Client: The target is 3-oxoacyl-ACP reductase from Maricaulis: MTGQLAGKRALITGSSHGVGLAAAHMFAAQGAEVVLHGNQNMADADTAVQAIGPAALGAVQADLSLPGAGRDLYDAALHLASGRLDIIVNNAGIHWASPLDSSDTDWESSWATTLQVNLMAVADICRAAIPEMVASGGGSIINIASRAGYRGEDRNHMAYGASKGALLSLTKTIARQWGSDGVYAYALAPGWIDTRMGPQHEDDRTRAKAEIPIGELAHPDEIAAMCAFLASGACRSATGSCIDINGASYVR

The starting design is a 68-residue minibinder: GEEDEEDEEDEERQERIQELAQQFVRKYRQIRQNAKQQGADDPEGKAEIQEQIQELFEEFQEEVEDVN

This is the structural model for those sequences.
């Protein structure tokens, strides 16, 4: 199989549905072998493995809200990939509410869990991946952030926005410190994506589209295609960048 | 300062890469929309779409290399 990712092996977190699943299919179509990841949706992850076929090296179950789970996920994925992962797509995340009027317990739990899943698990995966990539002559890390990391978020999702902003800084550090070792890191900042987690009611969809100058929600395949483009090495000079895919609903 | 000049060059490079990435996404979206309108769901239609996507990747790889 020819393709921009021929011979590459990737771990894609949160790949039982949505953007992560689209990326797994896109990577396989471009010649990569992929390790999928799920948590409560392992039946969906197993179905995706079967649908992708031989290019899917397997799926790993991991609850990234648990301390240490990011390292464990990476180690299991590395085992499935026979000791080599060239590409990491950190897509798993949560969008939990943290309203000001929450109880102290709910506030603290929502923030802690959001930061653990959206940031610390990513950092732990990168911590594990970077030395292996350096030893192998390079690799690519793609962090799925959000326009919320630049624009901010609504009043009920302060933790989400903060977590996605932190990914931007993490990405820059990785790029600046390990780029000379061939480790390239990128962030993607999507806006509203047409998935089950995006706006579902017609009034909400109309309002979301009105914020978007091109008038359409992004399709998960568009995010997946950009992941493949970045992972191919075609954009090495863009290491450390955050690429906005929000239809100009936010510019900076 | 020397640090300010490096930052400006990095910002210009990143802006050019962002523009190319937006062009990539727009062209990819057009390929998908054309395929949907033409009902290209059979294996030959999917193979043609994959070839167009491959050509798009090659085109933008060349453009990104020119930015360097």
């Amino acid at each position: 199989m020819t393709g921009q990712l021929a011979g590459k092996r990737a771990l894609i977190t949160g790949s039982s549905h949505g953007v992560g699943l689209a990326a797994a299919h896109m990577f396989a179509a471009q010649g990569a072998e992929v390790v999928l990841h799920g948590n409560q949706n392992m039946a969906d992850a197993d179905t995706a493995v079967q649908a992708i076929g031989p290019a899917a090296l397997g799926a790993v179950q991991a609850d990234l809200s648990l301390p240490g789970a990011g390292r464990d996920l990476y180690d299991a994925a590395l085992h499935l990939a026979s000791g080599r992962l060239d590409i990491i797509v950190n897509n798993a995340g949560i969008h939990w509410a943290s309203p000001l009027d929450s109880s102290d317990t709910d506030w603290e739990s929502s923030w802690a869990t959001t930061l653990q899943v959206n940031l610390m698990a990513v950092a732990d995966i990168c911590r594990a991946a970077i030395p292996e990539m350096v030893a192998s002559g390079g690799g690519s890390i793609i962090n799925i952030a959000s326009r919320a990391g630049y624009r901010g978020e609504d009043r009920n999702h302060m933790a989400y926005g903060a977590s996605k902003g932190a990914l931007l800084s993490l990405t820059k550090t990785i790029a600046r410190q390990w780029g000379s070792d061939g480790v390239y890191a990128y962030a993607l900042a999507p806006g509203w994506i047409d998935t089950r987690m995006g706006p579902q009611h017609e009034d909400d969809r109309t309002r979301a589209k009105a914020e978007i100058p091109i008038g359409e929600l992004a399709h998960p395949d568009e995010i997946a295609a950009m992941c493949a483009f970045l992972a191919s090495g075609a954009c090495r000079s863009a290491t450390g960048s955050c690429i906005d895919i929000n239809g100009a609903s936010y510019v900076r | 300062g020397e640090e300010d000049e490096e930052d400006e060059e990095d910002e210009e490079r990143q802006e050019r890469i962002q523009e190319l990435a937006q062009q990539f996404v727009r062209k990819y979206r057009q390929i998908r929309q054309n395929a949907k309108q033409q009902g290209a769901d059979d294996p030959e239609g999917k193979a043609e779409i994959q070839e167009q996507i491959q050509e798009l990747f090659e085109e933008f790889q060349e453009e990104v290399e020119d930015v360097n």

Consultant: All structures and binding changes here are computed predictions, not laboratory measurements.

Client: What does A21W do in the binder's first helix?

Consultant: The starting design has no reliable pose, so A21 has no contacts to assign. Predicted binding is reduced. With tryptophan the placement remains uncertain, leaving no structural explanation, and the starting design stays as the baseline.

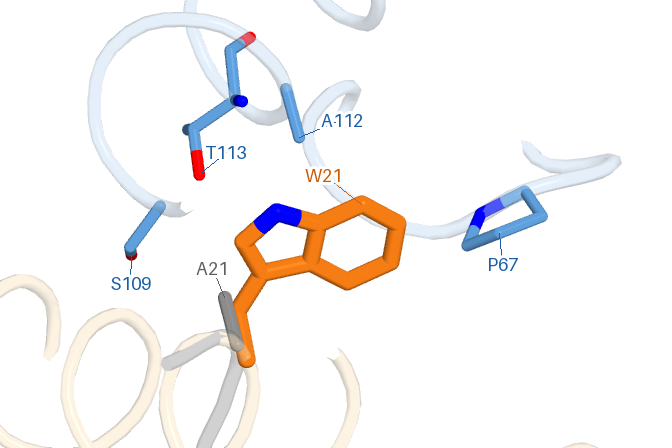
A21W with the old binder overlaid on the new pose, showing the old side chain in gray, the new in orange, and target P67, S109, A112 and T113 in blue. Here and below, any dashes link polar atoms that lie close in one sampled model; a bond that most other predictions lack is treated as absent in the text.

Client: And Y28F, in the same helix?

Consultant: Y28 likewise has no dependable contacts. Predicted affinity increases greatly. The binder now takes a defined pose, with F28 against target M26, D221, E222 and A225. The edit removes only a hydroxyl, which may be costly to bury there. This variant becomes the baseline.

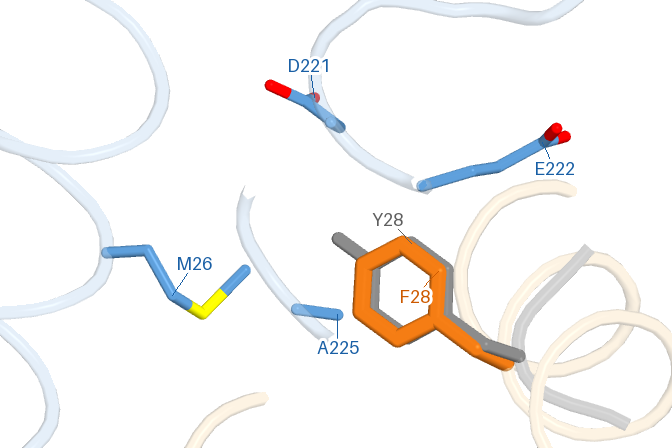
Y28F beside target M26, D221, E222 and A225.

Client: What about F24L?

Consultant: F24, a helical turn from F28, rests on target A225, M226 and F229. Predicted affinity decreases sharply, and the pose becomes uncertain again. Leucine is also hydrophobic, but probably cannot fill this patch as the broad ring does. F24 stays.

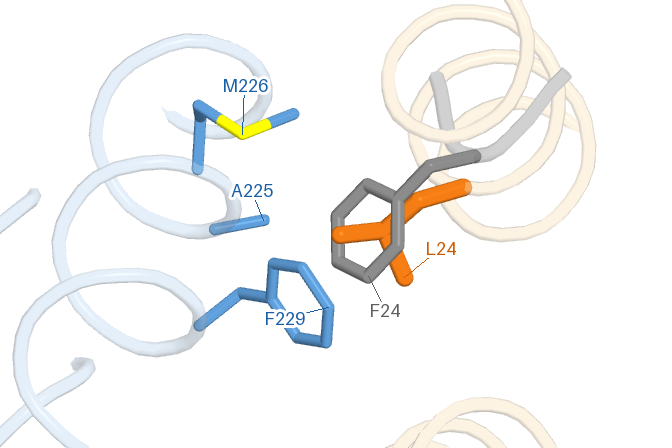
F24L with target A225, M226 and F229.

Client: How does F57I fare in the second helix?

Consultant: F57 lies against target Q4, Q30, A228 and F229. Predicted binding is greatly reduced. No reliable pose remains, suggesting that the shorter, branched isoleucine cannot span these residues. The baseline keeps F57.

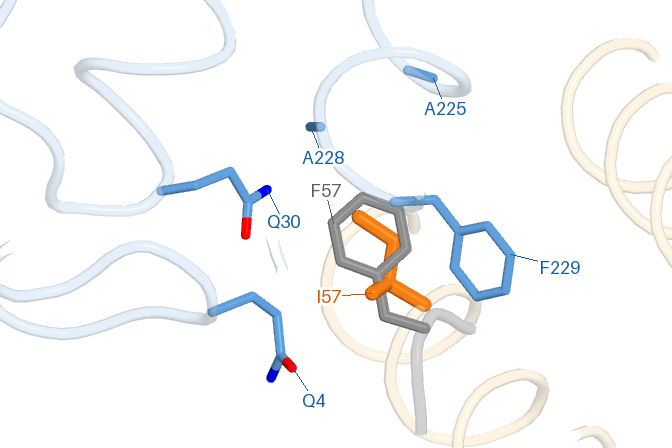
F57I among target Q4, Q30, A225, A228 and F229.

Client: What happens with V64W?

Consultant: V64, further along the second helix, touches target F229 and C235. Predicted binding is improved. Tryptophan keeps both partners and reaches target A238, so it likely covers more of this nonpolar surface. The edit is carried forward.

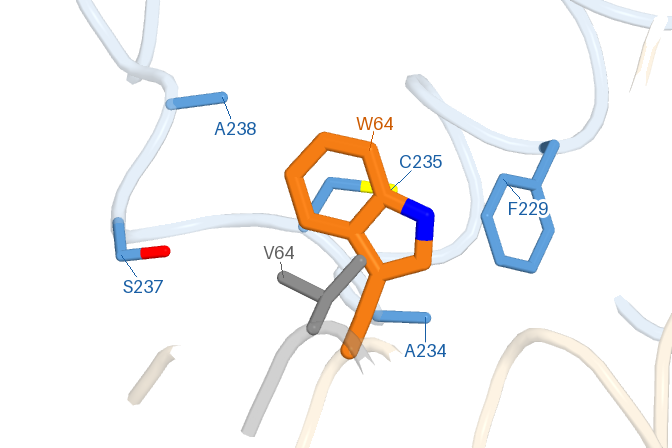
V64W near target F229, A234, C235, S237 and A238.

Client: And Q61A, one turn back?

Consultant: Q61 sits against target A234. Predicted affinity increases. Alanine only grazes target F229 and A234, and binder W64 loses its contact with target A238, so the contacts do not explain the gain. Alanine's small size or preference for helices may help. A61 joins the baseline.

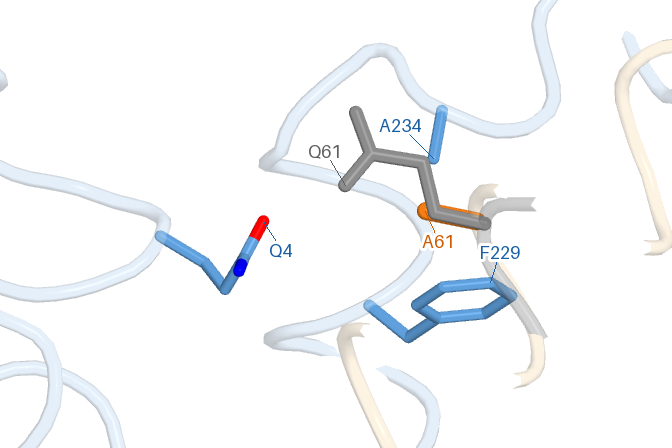
Q61A with target Q4, F229 and A234.

Client: What does I17V change?

Consultant: I17, in the first helix, contacts target A238 and I243. Predicted binding is essentially unchanged. Valine reaches the same partners, so isoleucine's extra carbon seems to add little. The baseline retains I17.

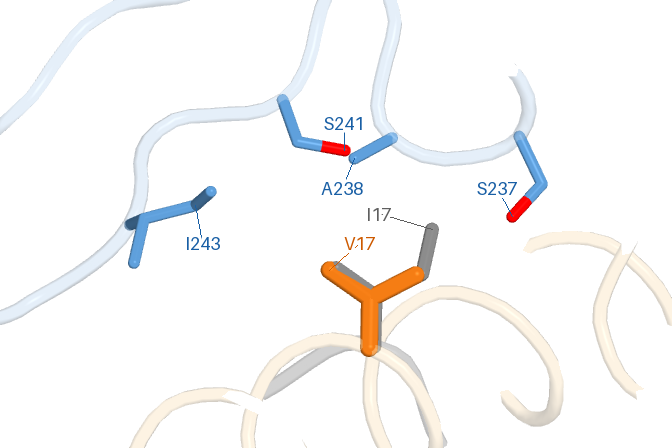
I17V beside target S237, A238, S241 and I243.

Client: What if position 61 takes a ring, with A61F?

Consultant: A61 just brushes target F229 and A234. Here predicted affinity decreases. Phenylalanine settles against target A234, while binder R32 loses its hydrogen bond to target H219 and its salt bridge to target D221. The bulk may shift the binder enough to disturb those distant contacts. A61 stays.

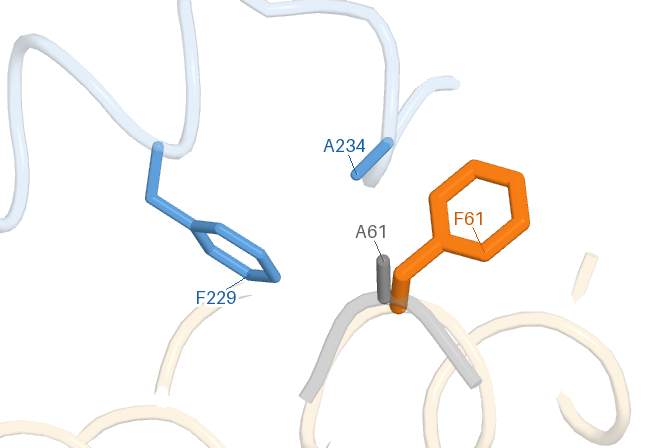
A61F next to target F229 and A234.

Client: How about Q22E?

Consultant: Q22, in the first helix, leans on target V251. Predicted binding is about the same. Glutamate finds no steady partner, which suggests that the original contact contributes little. The edit is not kept.

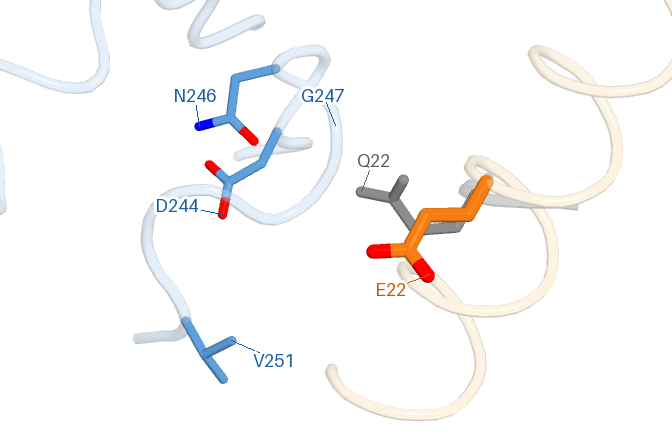
Q22E with target D244, N246, G247 and V251.

Client: And W64F?

Consultant: W64 lies on target F229 and C235 and hydrogen-bonds to S237. Predicted affinity hardly moves. Phenylalanine contacts target F229, C235 and A238 and makes a backbone hydrogen bond to S237, though binder F57 and N68 lose some contacts. Since both rings fare alike and tryptophan outdoes valine, a large aromatic surface may be what matters. W64 remains.

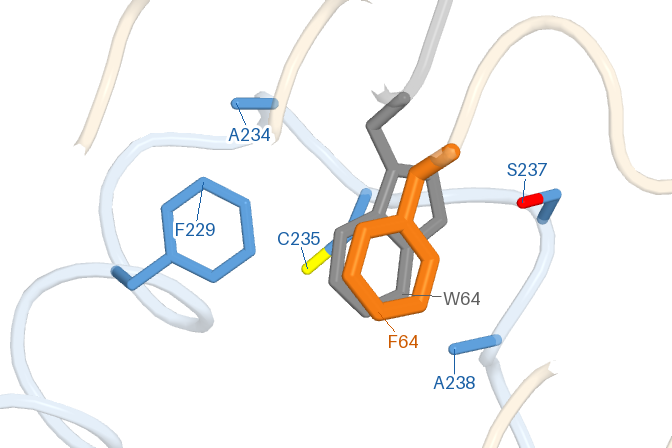
W64F near target F229, A234, C235, S237 and A238.

Client: What comes of F60L?

Consultant: F60, in the second helix, rests against target F229. Predicted binding is reduced. Leucine still touches F229, and binder W64 gains target A238, but the binder's terminal N68 loses hydrogen bonds to target A234 and S237. A less secure tail might account for the result. The baseline is unaltered.

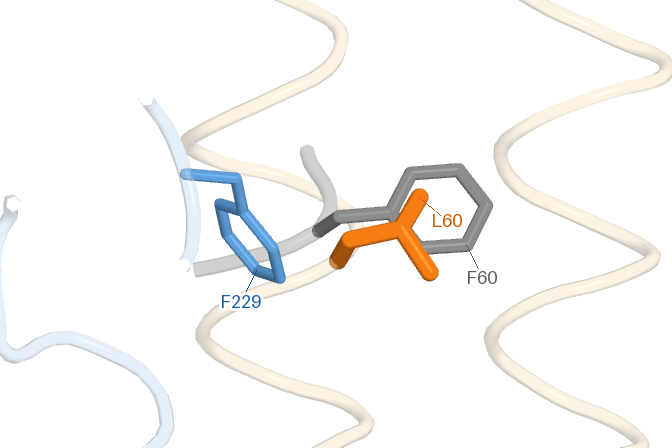
F60L beside target F229.

Client: What about R32A, in the first helix?

Consultant: R32 lies against target H219, hydrogen-bonds to it, and forms salt bridges with target D221 and E222. There is a large decrease in predicted affinity. Alanine holds no steady contact, and binder R29 and N68 lose contacts too. The likely cause is the removal of a long, positive side chain from an acidic patch. R32 is retained.

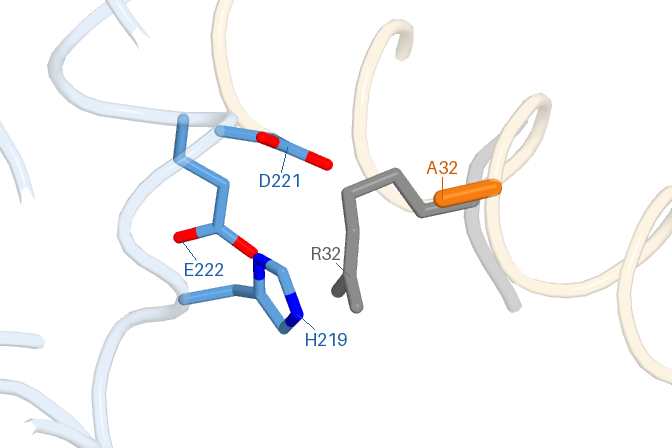
R32A with target H219, D221 and E222.

Client: How does F60E compare with the baseline?

Consultant: F60's partner is still target F229. Predicted binding is roughly unchanged. Glutamate also touches F229, while target S237 gains a contact with binder V67 and loses its hydrogen bond with binder W64. A ring is apparently not essential here, but the edit is not adopted.

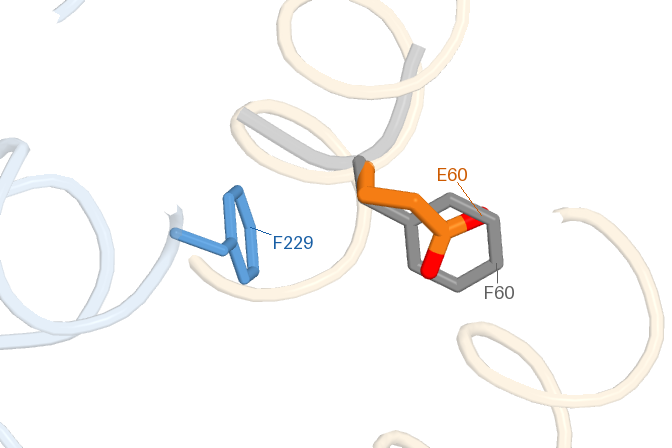
F60E beside target F229.

Client: And F60M?

Consultant: Again the edit replaces the ring lying on target F229. Predicted affinity increases. Methionine keeps that contact. Elsewhere, binder E65 gains a salt bridge with target R236, binder I17 trades target I243 for S237, and binder Q18 exchanges packing against target D244 for a hydrogen bond to the backbone of C242.

Perhaps a flexible, unbranched chain lets the helices settle in a way that leucine does not. Hydrophobicity alone cannot explain it, given how glutamate fares. M60 enters the baseline.

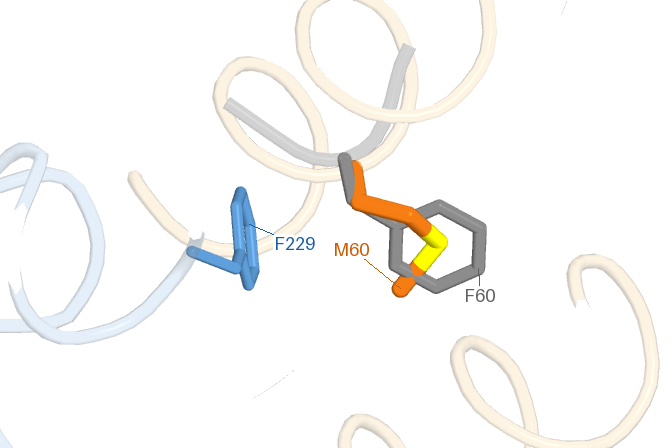
F60M beside target F229.

Client: What does I17V do on this baseline?

Consultant: I17 now touches target S237 and A238. Predicted affinity stays about level. Valine keeps only A238. Binder R13 gains a hydrogen bond with target S237 as binder V67 loses its own, so the changes may offset each other. I17 stays.

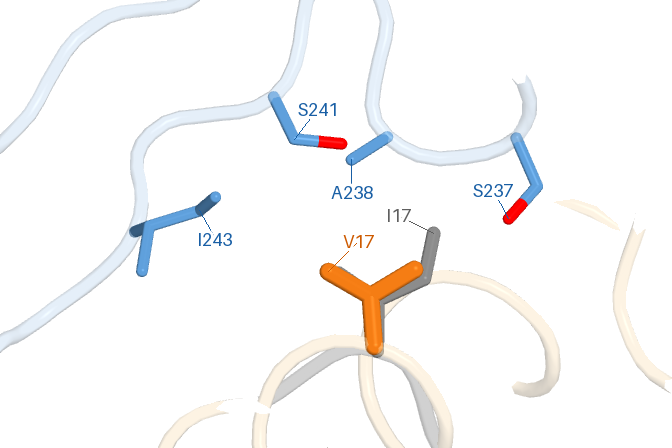
I17V with target S237, A238, S241 and I243.

Client: What about E58D?

Consultant: E58, in the second helix, only skims target Q4. Predicted binding is effectively unchanged. The shorter aspartate hydrogen-bonds to Q4, but such a bond may offer little over bonding to water. The baseline keeps E58.

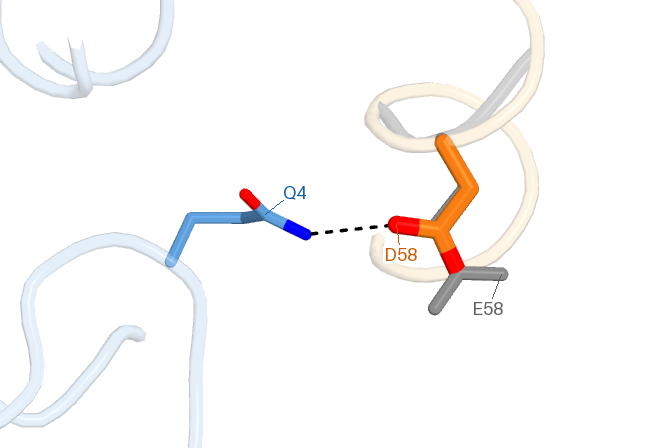
E58D next to target Q4.

Client: Which design is best overall?

Consultant: It carries Y28F+F60M+Q61A+V64W: GEEDEEDEEDEERQERIQELAQQFVRKFRQIRQNAKQQGADDPEGKAEIQEQIQELFEEMAEEWEDVN

Its predicted binding is greatly improved over the start, and its interface is modelled with confidence.

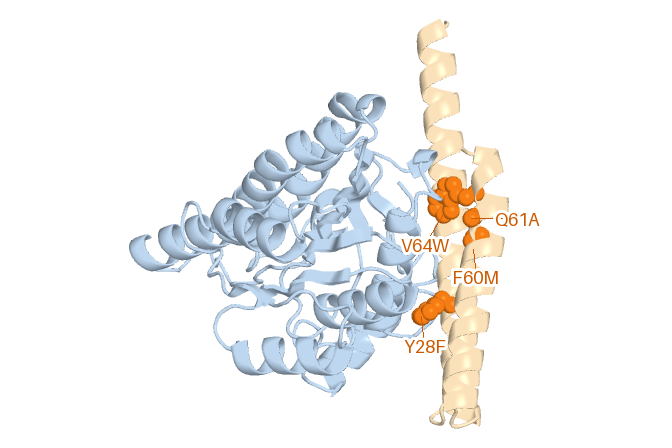
The final complex, with the target in pale blue, the binder in pale orange, and the side chains that differ from the start as orange spheres.

Client: So what does this target want from a binder?

Consultant: The predictions favor aromatic side chains from both binder helices on the surface around target A225, M226 and F229. That means phenylalanine at binder positions 24, 28 and 57, and tryptophan or phenylalanine at 64. Beside this core, they favor arginine at 32 facing target D221 and E222, methionine at 60 and a small alanine at 61. Binder positions 17, 22 and 58 tolerate the conservative edits tried.

They argue against replacing the rings at 24 or 57 with smaller aliphatic chains, having tyrosine's hydroxyl at 28, cutting R32 back to alanine, or placing leucine at 60 or a bulky ring at 61.